# Binding an SbsA Ig-like domain with a nanobody

This site on an SbsA Ig-like domain-containing protein from Mucorineae poses a mixed chemical problem. A hydrophobic patch lies between a helix and a strand, with acidic and basic side chains around it. A binder has to cover the nonpolar surface while offering partners to the polar groups it shields from water.

Target sequence: MDDFEIAKMYVAELNSAAPVTSNSQGQIVFPTPNTTWYVGERVNVTFNEGVPDETVAIFFFNKTDTLAGGPMNRTSFAFAVPPSAISVPENGTSLLLAVRRQNRYLQTVDSVVMHVVAHAP

Starting nanobody (VHH): QVQLQESGGGLVQAGGSLRLSCTASGRTSNIKVRGWFRQAPGKDREFVAAINLSSGRTDNAGSVKGRFTISRDNAKNTVYLQMNSLKPEDTAVYYCAAAVFFGLLSEDIWGYWGQGTQVTVSS

This is the structural model for those sequences.
């Protein structure tokens, strides 16, 4: 099952979840909830600890562009914010996802609600 | 960061019963589903049963419905597979597994696996 199908399952579970202690941000330290990114800005997604046998794919829900990813022997993943990441609707929110696997096996999904806008003020 | 340990496998005659156990340790708070798979020699690994840890709802493969029962003891972080009316075709390595989502057939959704325990049903 690919990462985008897993994202659909994750969001469906969030929307129907039992009263839950689930930490939607999980191990993501940055961005913090409601962070704003601007197109062209060089940013990081940072985790609180590395997990050497895991890999991560980082993307926004309902978008097909993988923003960053790779082995979690490191804790921070840098990239330039692409135009395709702009929140829809304009001035709305986006759900940043981190799909974490060991080999091909899904370990967890971490998420952050945030904003992506075209231009810094 | 989740470890699973099976126990209870062995040799049993047809019509007999066995109870498998699987204990989880580590960071189990995100685990929503526990389950059992099996792999017979020369076959693909197949789903046997699953239990949602919060609701207690279960799902069983058609081939074991009415014969196998999955249950849980959340206080011990343990799930069980009670296998009754065993048949030679139930002979397989049985794996426990854990997932952060309920109820899917794709093996890669099941993020954590035990090492397996052999069940052999003699005729």
């Amino acid at each position: 099952m690919d990462d985008f199908e897993i994202a659909k399952m994750y969001v469906a579970e969030l929307n129907s979840a039992a009263p839950v202690t689930s930490n939607s941000q999980g191990q993501i330290v940055f961005p913090t909830p409601n962070t704003t990114w601007y197109v062209g800005e060089r940013v990081n997604v940072t985790f609180n600890e590395g997990v050497p046998d895991e890999t991560v794919a980082i993307f926004f829900f309902n978008k097909t562009d993988t923003l960053a990813g790779g082995p979690m022997n490191r804790t921070s993943f840098a990239f330039a914010v692409p135009p395709s990441a702009i929140s829809v609707p304009e001035n709305g929110t986006s759900l940043l996802l981190a799909v974490r696997r060991q080999n091909r096996y899904l370990q967890t999904v971490d998420s952050v609600v945030m904003h992506v806008v075209a231009h810094a003020p | 960061q989740v470890q699973l340990q099976e126990s209870g496998g062995g040799l049993v005659q047809a019509g007999g019963s066995l109870r498998l156990s699987c204990t989880a340790s580590g960071r189990t708070s995100n685990i929503k589903v526990r389950g059992w798979f099996r792999q017979a020699p020369g076959k693909d690994r197949e789903f046997v049963a699953a239990i949602n840890l919060s609701s207690g709802r279960t799902d069983n493969a058609g081939s074991v419905k009415g014969r196998f029962t999955i249950s849980r003891d959340n206080a011990k972080n343990t799930v069980y597979l009670q296998m009754n009316s065993l048949k030679p075709e139930d002979t397989a390595v049985y794996y426990c597994a854990a997932a952060v989502f309920f109820g899917l057939l794709s093996e890669d959704i099941w993020g954590y696996w035990g090492q397996g325990t052999q069940v052999t049903v003699s005729s």

All structures and changes in binding described here come from computation, not experiment. Residues are numbered sequentially along each chain, not by an antibody scheme.

The starting binder engages mostly through CDR3. Its Phe101 and Ile109 cover the hydrophobic patch, its Glu107 and Asp108 pair with target arginines, and its Gly111 and Tyr112 follow the target strand at Leu106 and Gln107. Each variant carries mutations in the binder and is compared with the reference, the best design so far.

## 1. Glu107→Val

Glu107→Val is computed to be unfavorable. In the reference, the glutamate forms a salt bridge with target Arg104. Valine cannot supply that charge, which may explain the loss, though the variant's position on the target is uncertain.

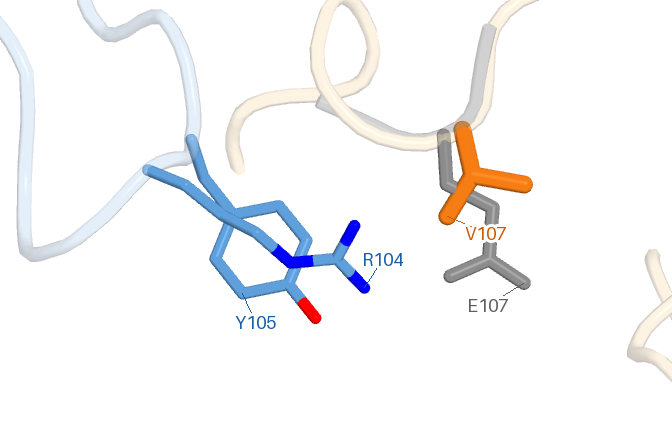
Binder Glu107→Val near target Arg104 and Tyr105, with the old side chain in gray, the new one in orange and target residues in blue. Each close-up shows one of several predicted models, with close polar atoms joined by dashes; the description keeps to bonds found in a majority of the models.

## 2. Phe101→Leu

With Phe101→Leu, predicted affinity rises, and this variant becomes the reference. Phenylalanine lies against target Ile6, Met9, Tyr10, Glu13, Leu106 and Val109, and leucine keeps all but Ile6 and Val109. Binder Arg27 also loses its salt bridge to target Glu49, and binder Leu104 leaves target Met9. These losses do not explain the gain, but a smaller hydrophobic side chain may fit more easily between helix and strand.

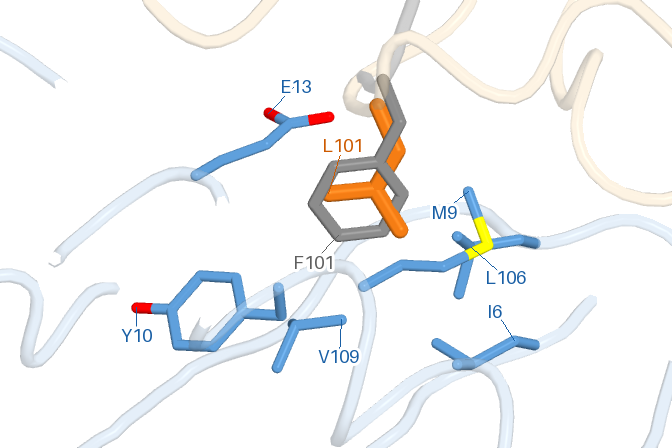
Binder Phe101→Leu among target Ile6, Met9, Tyr10, Glu13, Leu106 and Val109.

## 3. Gly111→Glu

Gly111→Glu gives a far poorer predicted binder. The glycine backbone hydrogen-bonds to target Gln107, whereas the variant has no reliable placement. Such a close approach to the strand probably leaves little room for a side chain.

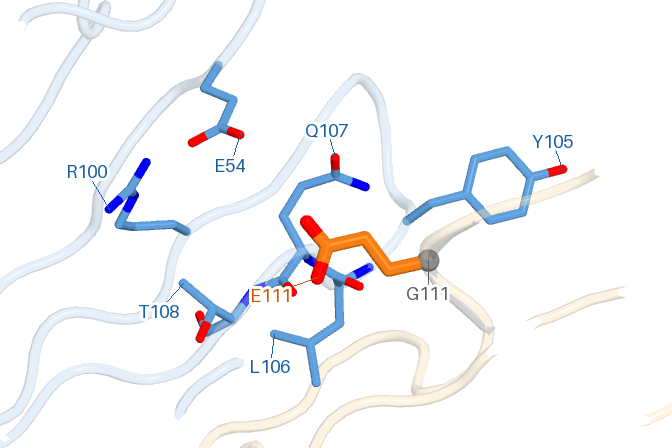
Binder Gly111→Glu, overlaid on the reference pose, near target Tyr105, Leu106 and Gln107.

## 4. Leu101→Tyr

Leu101→Tyr makes predicted affinity fall sharply. Leucine nestles against target Met9, Tyr10, Glu13 and Leu106, while tyrosine's contacts cannot be assigned with confidence. Since phenylalanine fits here in the starting design, the added hydroxyl is a likely problem, through crowding or the cost of burying a polar group.

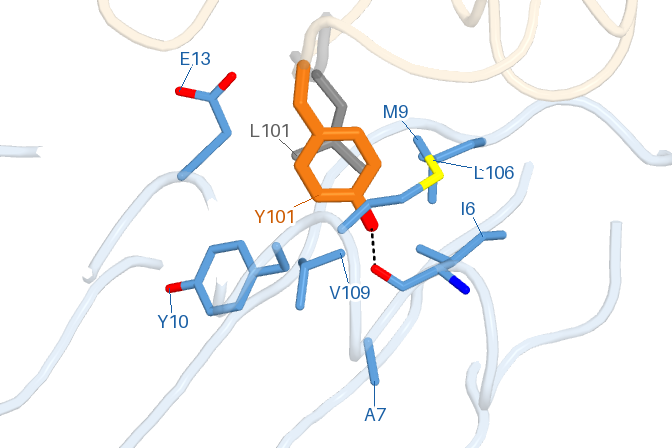
Binder Leu101→Tyr beside target Ile6, Met9, Tyr10, Glu13 and Leu106.

## 5. Phe102→Val/Tyr112→Asp

The pair Phe102→Val/Tyr112→Asp is computed to be strongly unfavorable. Binder Phe102 rests on target Glu13 and hydrogen-bonds to it through its own backbone. Binder Tyr112 lies against target Gln107 and bonds to that residue's backbone. Removing both rings plausibly strips away packing, but no dependable complex emerges, and neither mutation can be blamed alone.

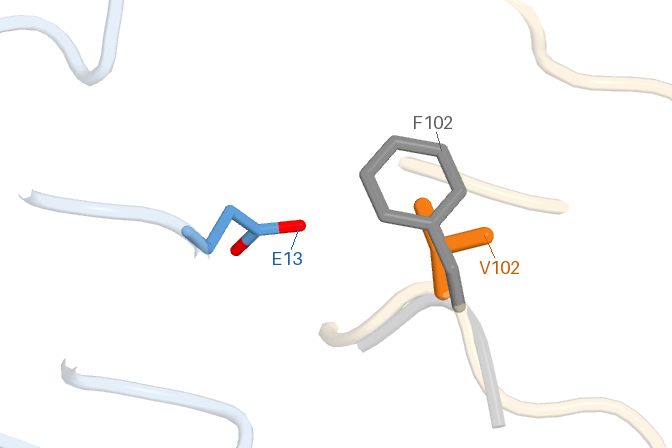
Binder Phe102→Val next to target Glu13.

## 6. Leu101→Asp/Tyr112→Arg

With Leu101→Asp/Tyr112→Arg, predicted affinity falls steeply. Aspartate brings a charge to where leucine meets target Met9, Tyr10 and Leu106, and arginine replaces the ring on target Gln107. Burying a carboxylate is usually costly, but the variant's geometry is unresolved and the two effects cannot be separated.

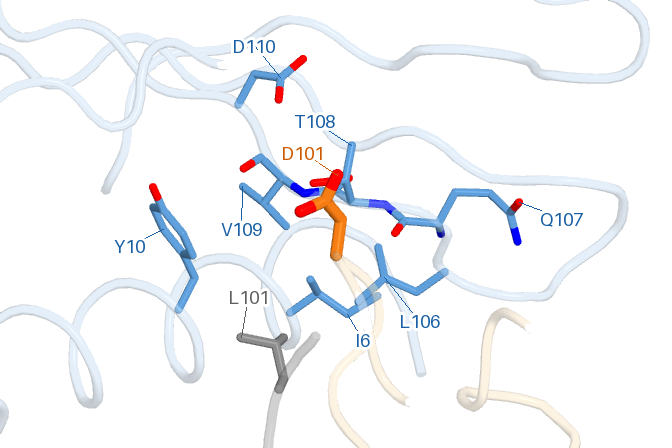
Binder Leu101→Asp, overlaid on the reference pose, near target Ile6, Tyr10, Leu106 and Val109.

## 7. Ser106→Gly

Ser106→Gly leaves predicted affinity about the same, so the reference stays. Serine only grazes target Met1, and glycine makes no consistent contact, suggesting that this serine contributes little. The salt bridge from binder Arg27 to target Glu49 returns without a clear net benefit.

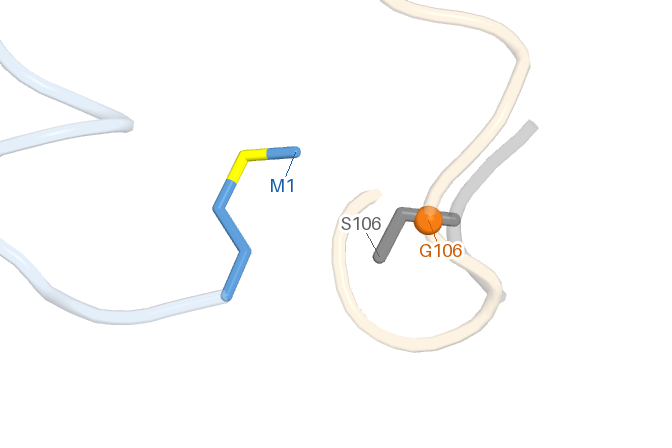
Binder Ser106→Gly near target Met1.

## 8. Phe102→Leu/Gly103→Asp

The Phe102→Leu/Gly103→Asp variant is a much poorer predicted binder. In the reference, Phe102 contacts target Glu13 and Gly103 brushes target Met9, but the variant finds no well-defined fit. The new aspartate may be repelled by Glu13, the lost ring may matter, or the loop may resist the combined change.

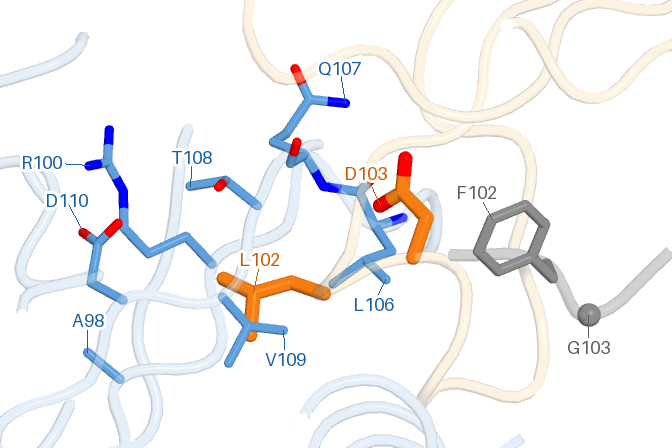
Binder Phe102→Leu/Gly103→Asp, overlaid on the reference pose, with target Leu106, Gln107, Thr108, Val109 and Asp110.

## 9. Trp110→Phe/Gly111→Ser

Together, Trp110→Phe/Gly111→Ser are computed to be highly unfavorable. Binder Trp110 has only marginal contact with target Tyr105, while the Gly111 backbone bonds to target Gln107. The new contacts are uncertain. The result fits a need for glycine at position 111, although the smaller ring at 110 could also disturb the loop.

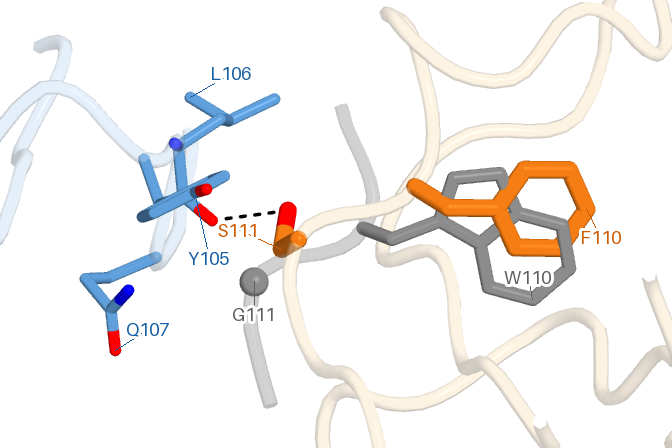
Binder Trp110→Phe/Gly111→Ser alongside target Tyr105, Leu106 and Gln107.

## 10. Asp108→Leu

Asp108→Leu brings a large fall in predicted affinity. The aspartate forms a salt bridge with target Arg101, hydrogen-bonds to the backbone of target Met1, leans on target Arg104 and pairs backbone to backbone with target Leu106. The variant cannot be placed reliably, probably because leucine has no carboxylate to hold this polar network together.

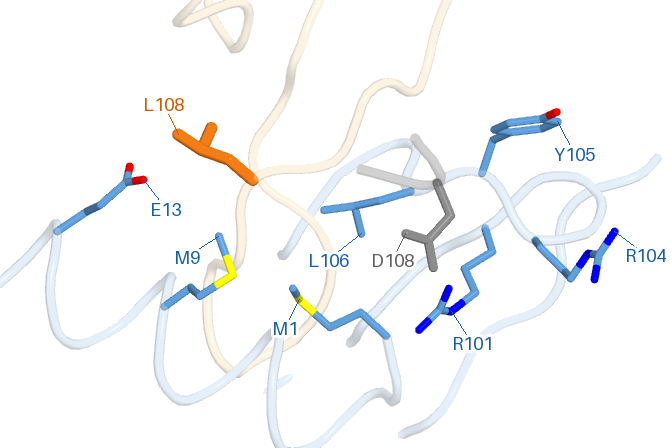
Binder Asp108→Leu, overlaid on the reference pose, near target Met1, Arg101, Arg104 and Leu106.

## 11. Gly111→Pro

Gly111→Pro yields a far poorer predicted binder. Glycine's backbone bond to target Gln107 gives way to an uncertain arrangement. Proline lacks an amide hydrogen and restricts the backbone, but since glutamate also fares badly, the simpler inference is that this position needs glycine's small size or flexibility.

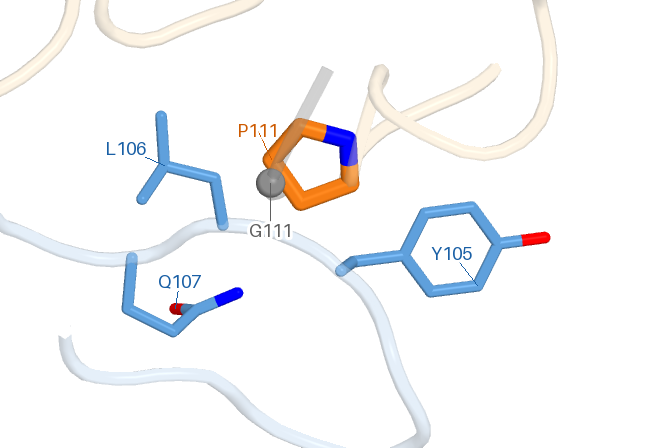
Binder Gly111→Pro beside target Tyr105, Leu106 and Gln107.

## 12. Leu101→Ser

Leu101→Ser is computed to be very unfavorable. No trustworthy structure results, but serine seems too small and polar to replace leucine against target Met9, Tyr10 and Leu106. Taken together, the variants at position 101 point to a wholly nonpolar side chain of moderate size.

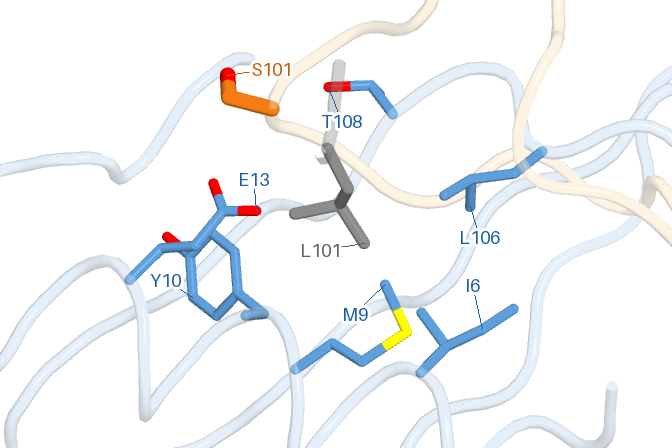
Binder Leu101→Ser, overlaid on the reference pose, among target Met9, Tyr10, Glu13 and Leu106.

## 13. Asn30→Leu/Ile109→Trp

For Asn30→Leu/Ile109→Trp, predicted affinity falls a long way. Binder Asn30, in CDR1, scarcely reaches target Thr108, while binder Ile109 sits against target Met1 and Ile6. Tryptophan may be too bulky for that space, but the variant's binding mode is unclear and the mutation at position 30 could contribute.

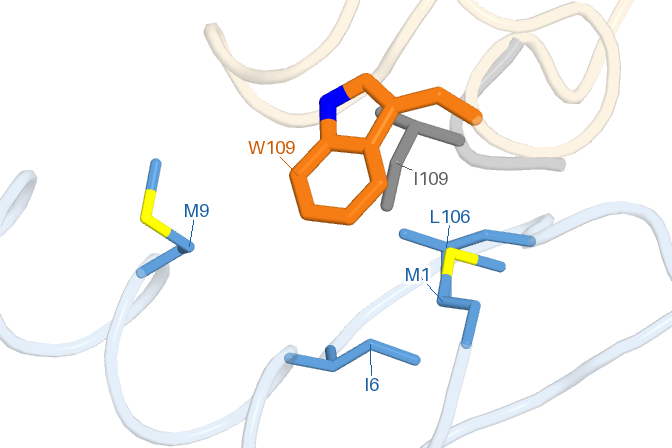
Binder Ile109→Trp near target Met1, Ile6, Met9 and Leu106.

## 14. Asn30→Arg

Asn30→Arg gives a better predicted binder and joins Leu101 in the new reference. Where asparagine only skims target Thr108, arginine hydrogen-bonds to it and to the backbone of target Val109, and forms a salt bridge with target Asp110. Binder Arg27 also regains its bridge to target Glu49. Arginine's length and charge appear to let CDR1 use polar groups that asparagine cannot reach.

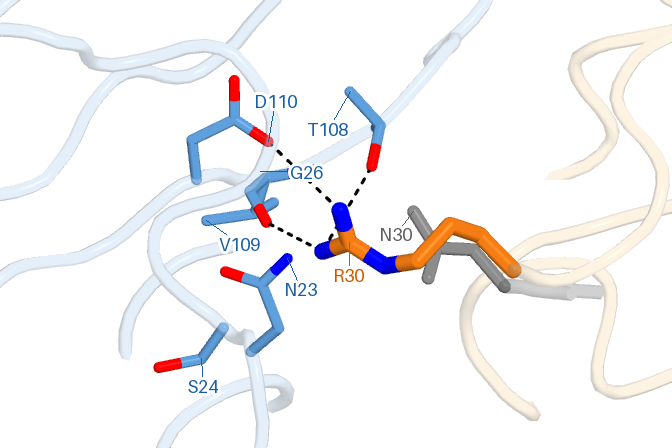
Binder Asn30→Arg with target Asn23, Ser24, Thr108, Val109 and Asp110.

## 15. Gly103→Arg/Asp108→Glu

The pair Gly103→Arg/Asp108→Glu is computed to be favorable, and both mutations are carried forward. Binder Glu108 keeps the aspartate's contacts and adds a salt bridge to target Arg104, plausibly through its longer reach. At binder position 103, a glancing contact with target Met9 gives way to a hydrogen bond from the arginine's backbone to target Glu13.

Elsewhere, binder Leu105 settles onto target Met1 and Met9, and binder Arg30 bonds to the backbone of target Ser24, while binder Gly111 loses its backbone pairing with target Leu106. The gain cannot be assigned to either mutation alone.

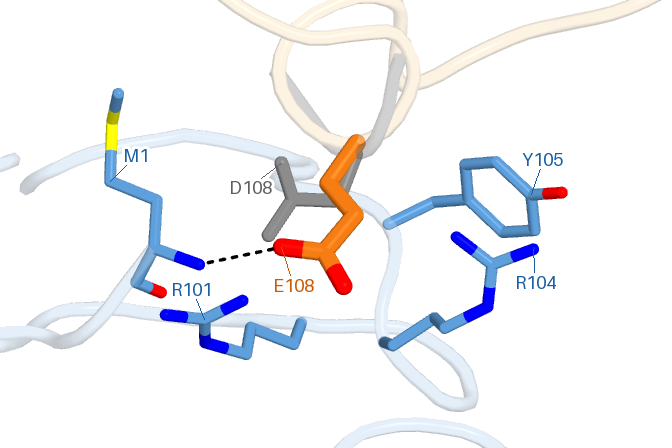
Binder Asp108→Glu beside target Met1, Arg101, Arg104 and Tyr105.

## 16. Lys32→Arg

With Lys32→Arg, predicted affinity falls sharply. This CDR1 lysine forms a salt bridge with target Glu13, whereas arginine merely brushes target Ala17. Binder Gln1 also loses its hydrogen bond to target Gln27. The charge is unchanged, so the bridge seems to depend on lysine's length and shape.

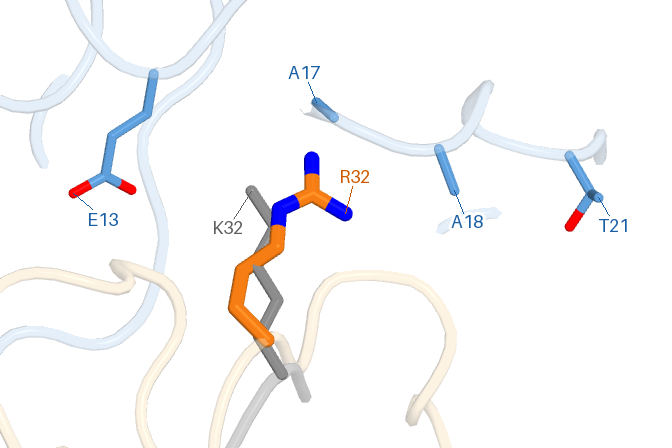
Binder Lys32→Arg near target Glu13, Ala17, Ala18 and Thr21.

## 17. Ile109→Leu

The Ile109→Leu variant is a poorer predicted binder. Leucine keeps isoleucine's contacts with target Met1, Ile6 and Met9 and adds target Leu106. Hydrogen bonds also form from binder Glu107 to target Tyr105 and from binder Gly111 to target Leu106. However, binder Arg30 loses its bond to target Ser24, binder Leu105 leaves target Met9, and binder Glu108 no longer lies against target Arg104. The different branching may shift the loop, though this mixed exchange does not clearly explain the result.

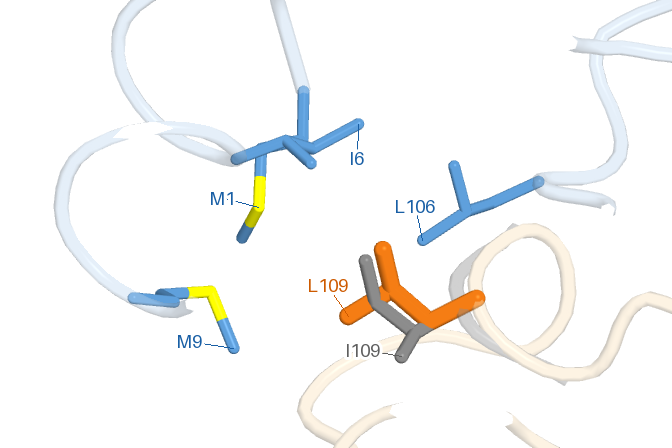
Binder Ile109→Leu among target Met1, Ile6, Met9 and Leu106.

## 18. Ser106→Ile

Ser106→Ile is computed to be unfavorable. Isoleucine presses against target Met1, which serine hardly meets, and binder Glu107 and Gly111 gain hydrogen bonds to target Tyr105 and Leu106, respectively. In exchange, binder Leu105 loses target Met1 and Met9, and binder Arg103 loses its backbone bond to target Glu13. As glycine is tolerated here, the likely cost is added bulk that displaces Leu105.

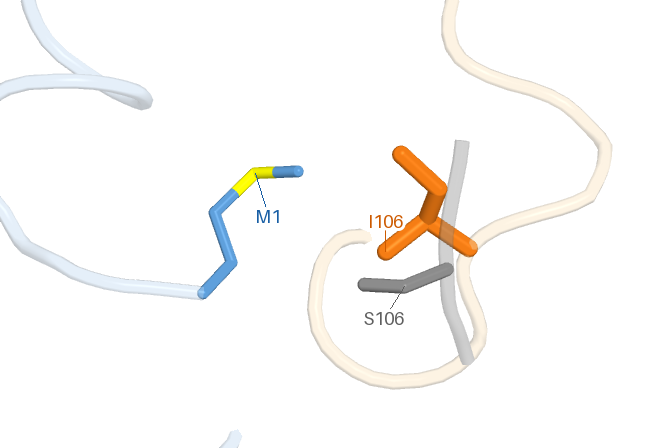
Binder Ser106→Ile next to target Met1.

## The resulting design

The best design is variant 15, which carries Asn30→Arg/Phe101→Leu/Gly103→Arg/Asp108→Glu relative to the start. It is a far better predicted binder than the starting nanobody, and its interface is modelled with confidence.

Final sequence: QVQLQESGGGLVQAGGSLRLSCTASGRTSRIKVRGWFRQAPGKDREFVAAINLSSGRTDNAGSVKGRFTISRDNAKNTVYLQMNSLKPEDTAVYYCAAAVLFRLLSEEIWGYWGQGTQVTVSS

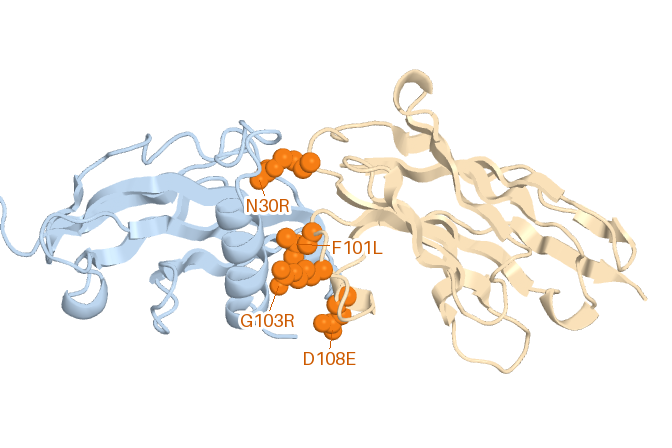
The whole final complex, with the target in pale blue, the binder in pale orange and the side chains that differ from the start as orange spheres.

## What this target wants from a binder

The predictions favor a closely fitted nonpolar center in CDR3. Leucine is preferred at binder position 101, against target Met9, Tyr10 and Leu106, and isoleucine at 109, against target Met1, Ile6 and Met9. Binder Val100 and Leu105 extend this surface. Along the target strand, the models favor glycine at binder position 111. They also support keeping binder Phe102 and Tyr112, although these are changed only alongside other mutations.

Around that center, the predictions favor complementary charges with suitable reach: binder Arg30 for target Asp110, binder Lys32 for target Glu13, and acids at binder positions 107 and 108 near target Arg101 and Arg104. Binder Glu108 together with Arg103 does best among the combinations tried.

They disfavor a polar group at binder position 101, replacement of Gly111, a hydrophobic residue in place of either acid, and added bulk at 106. Even the conservative swaps Lys32→Arg and Ile109→Leu lower predicted affinity, so side-chain shape appears to matter here along with charge and hydrophobicity.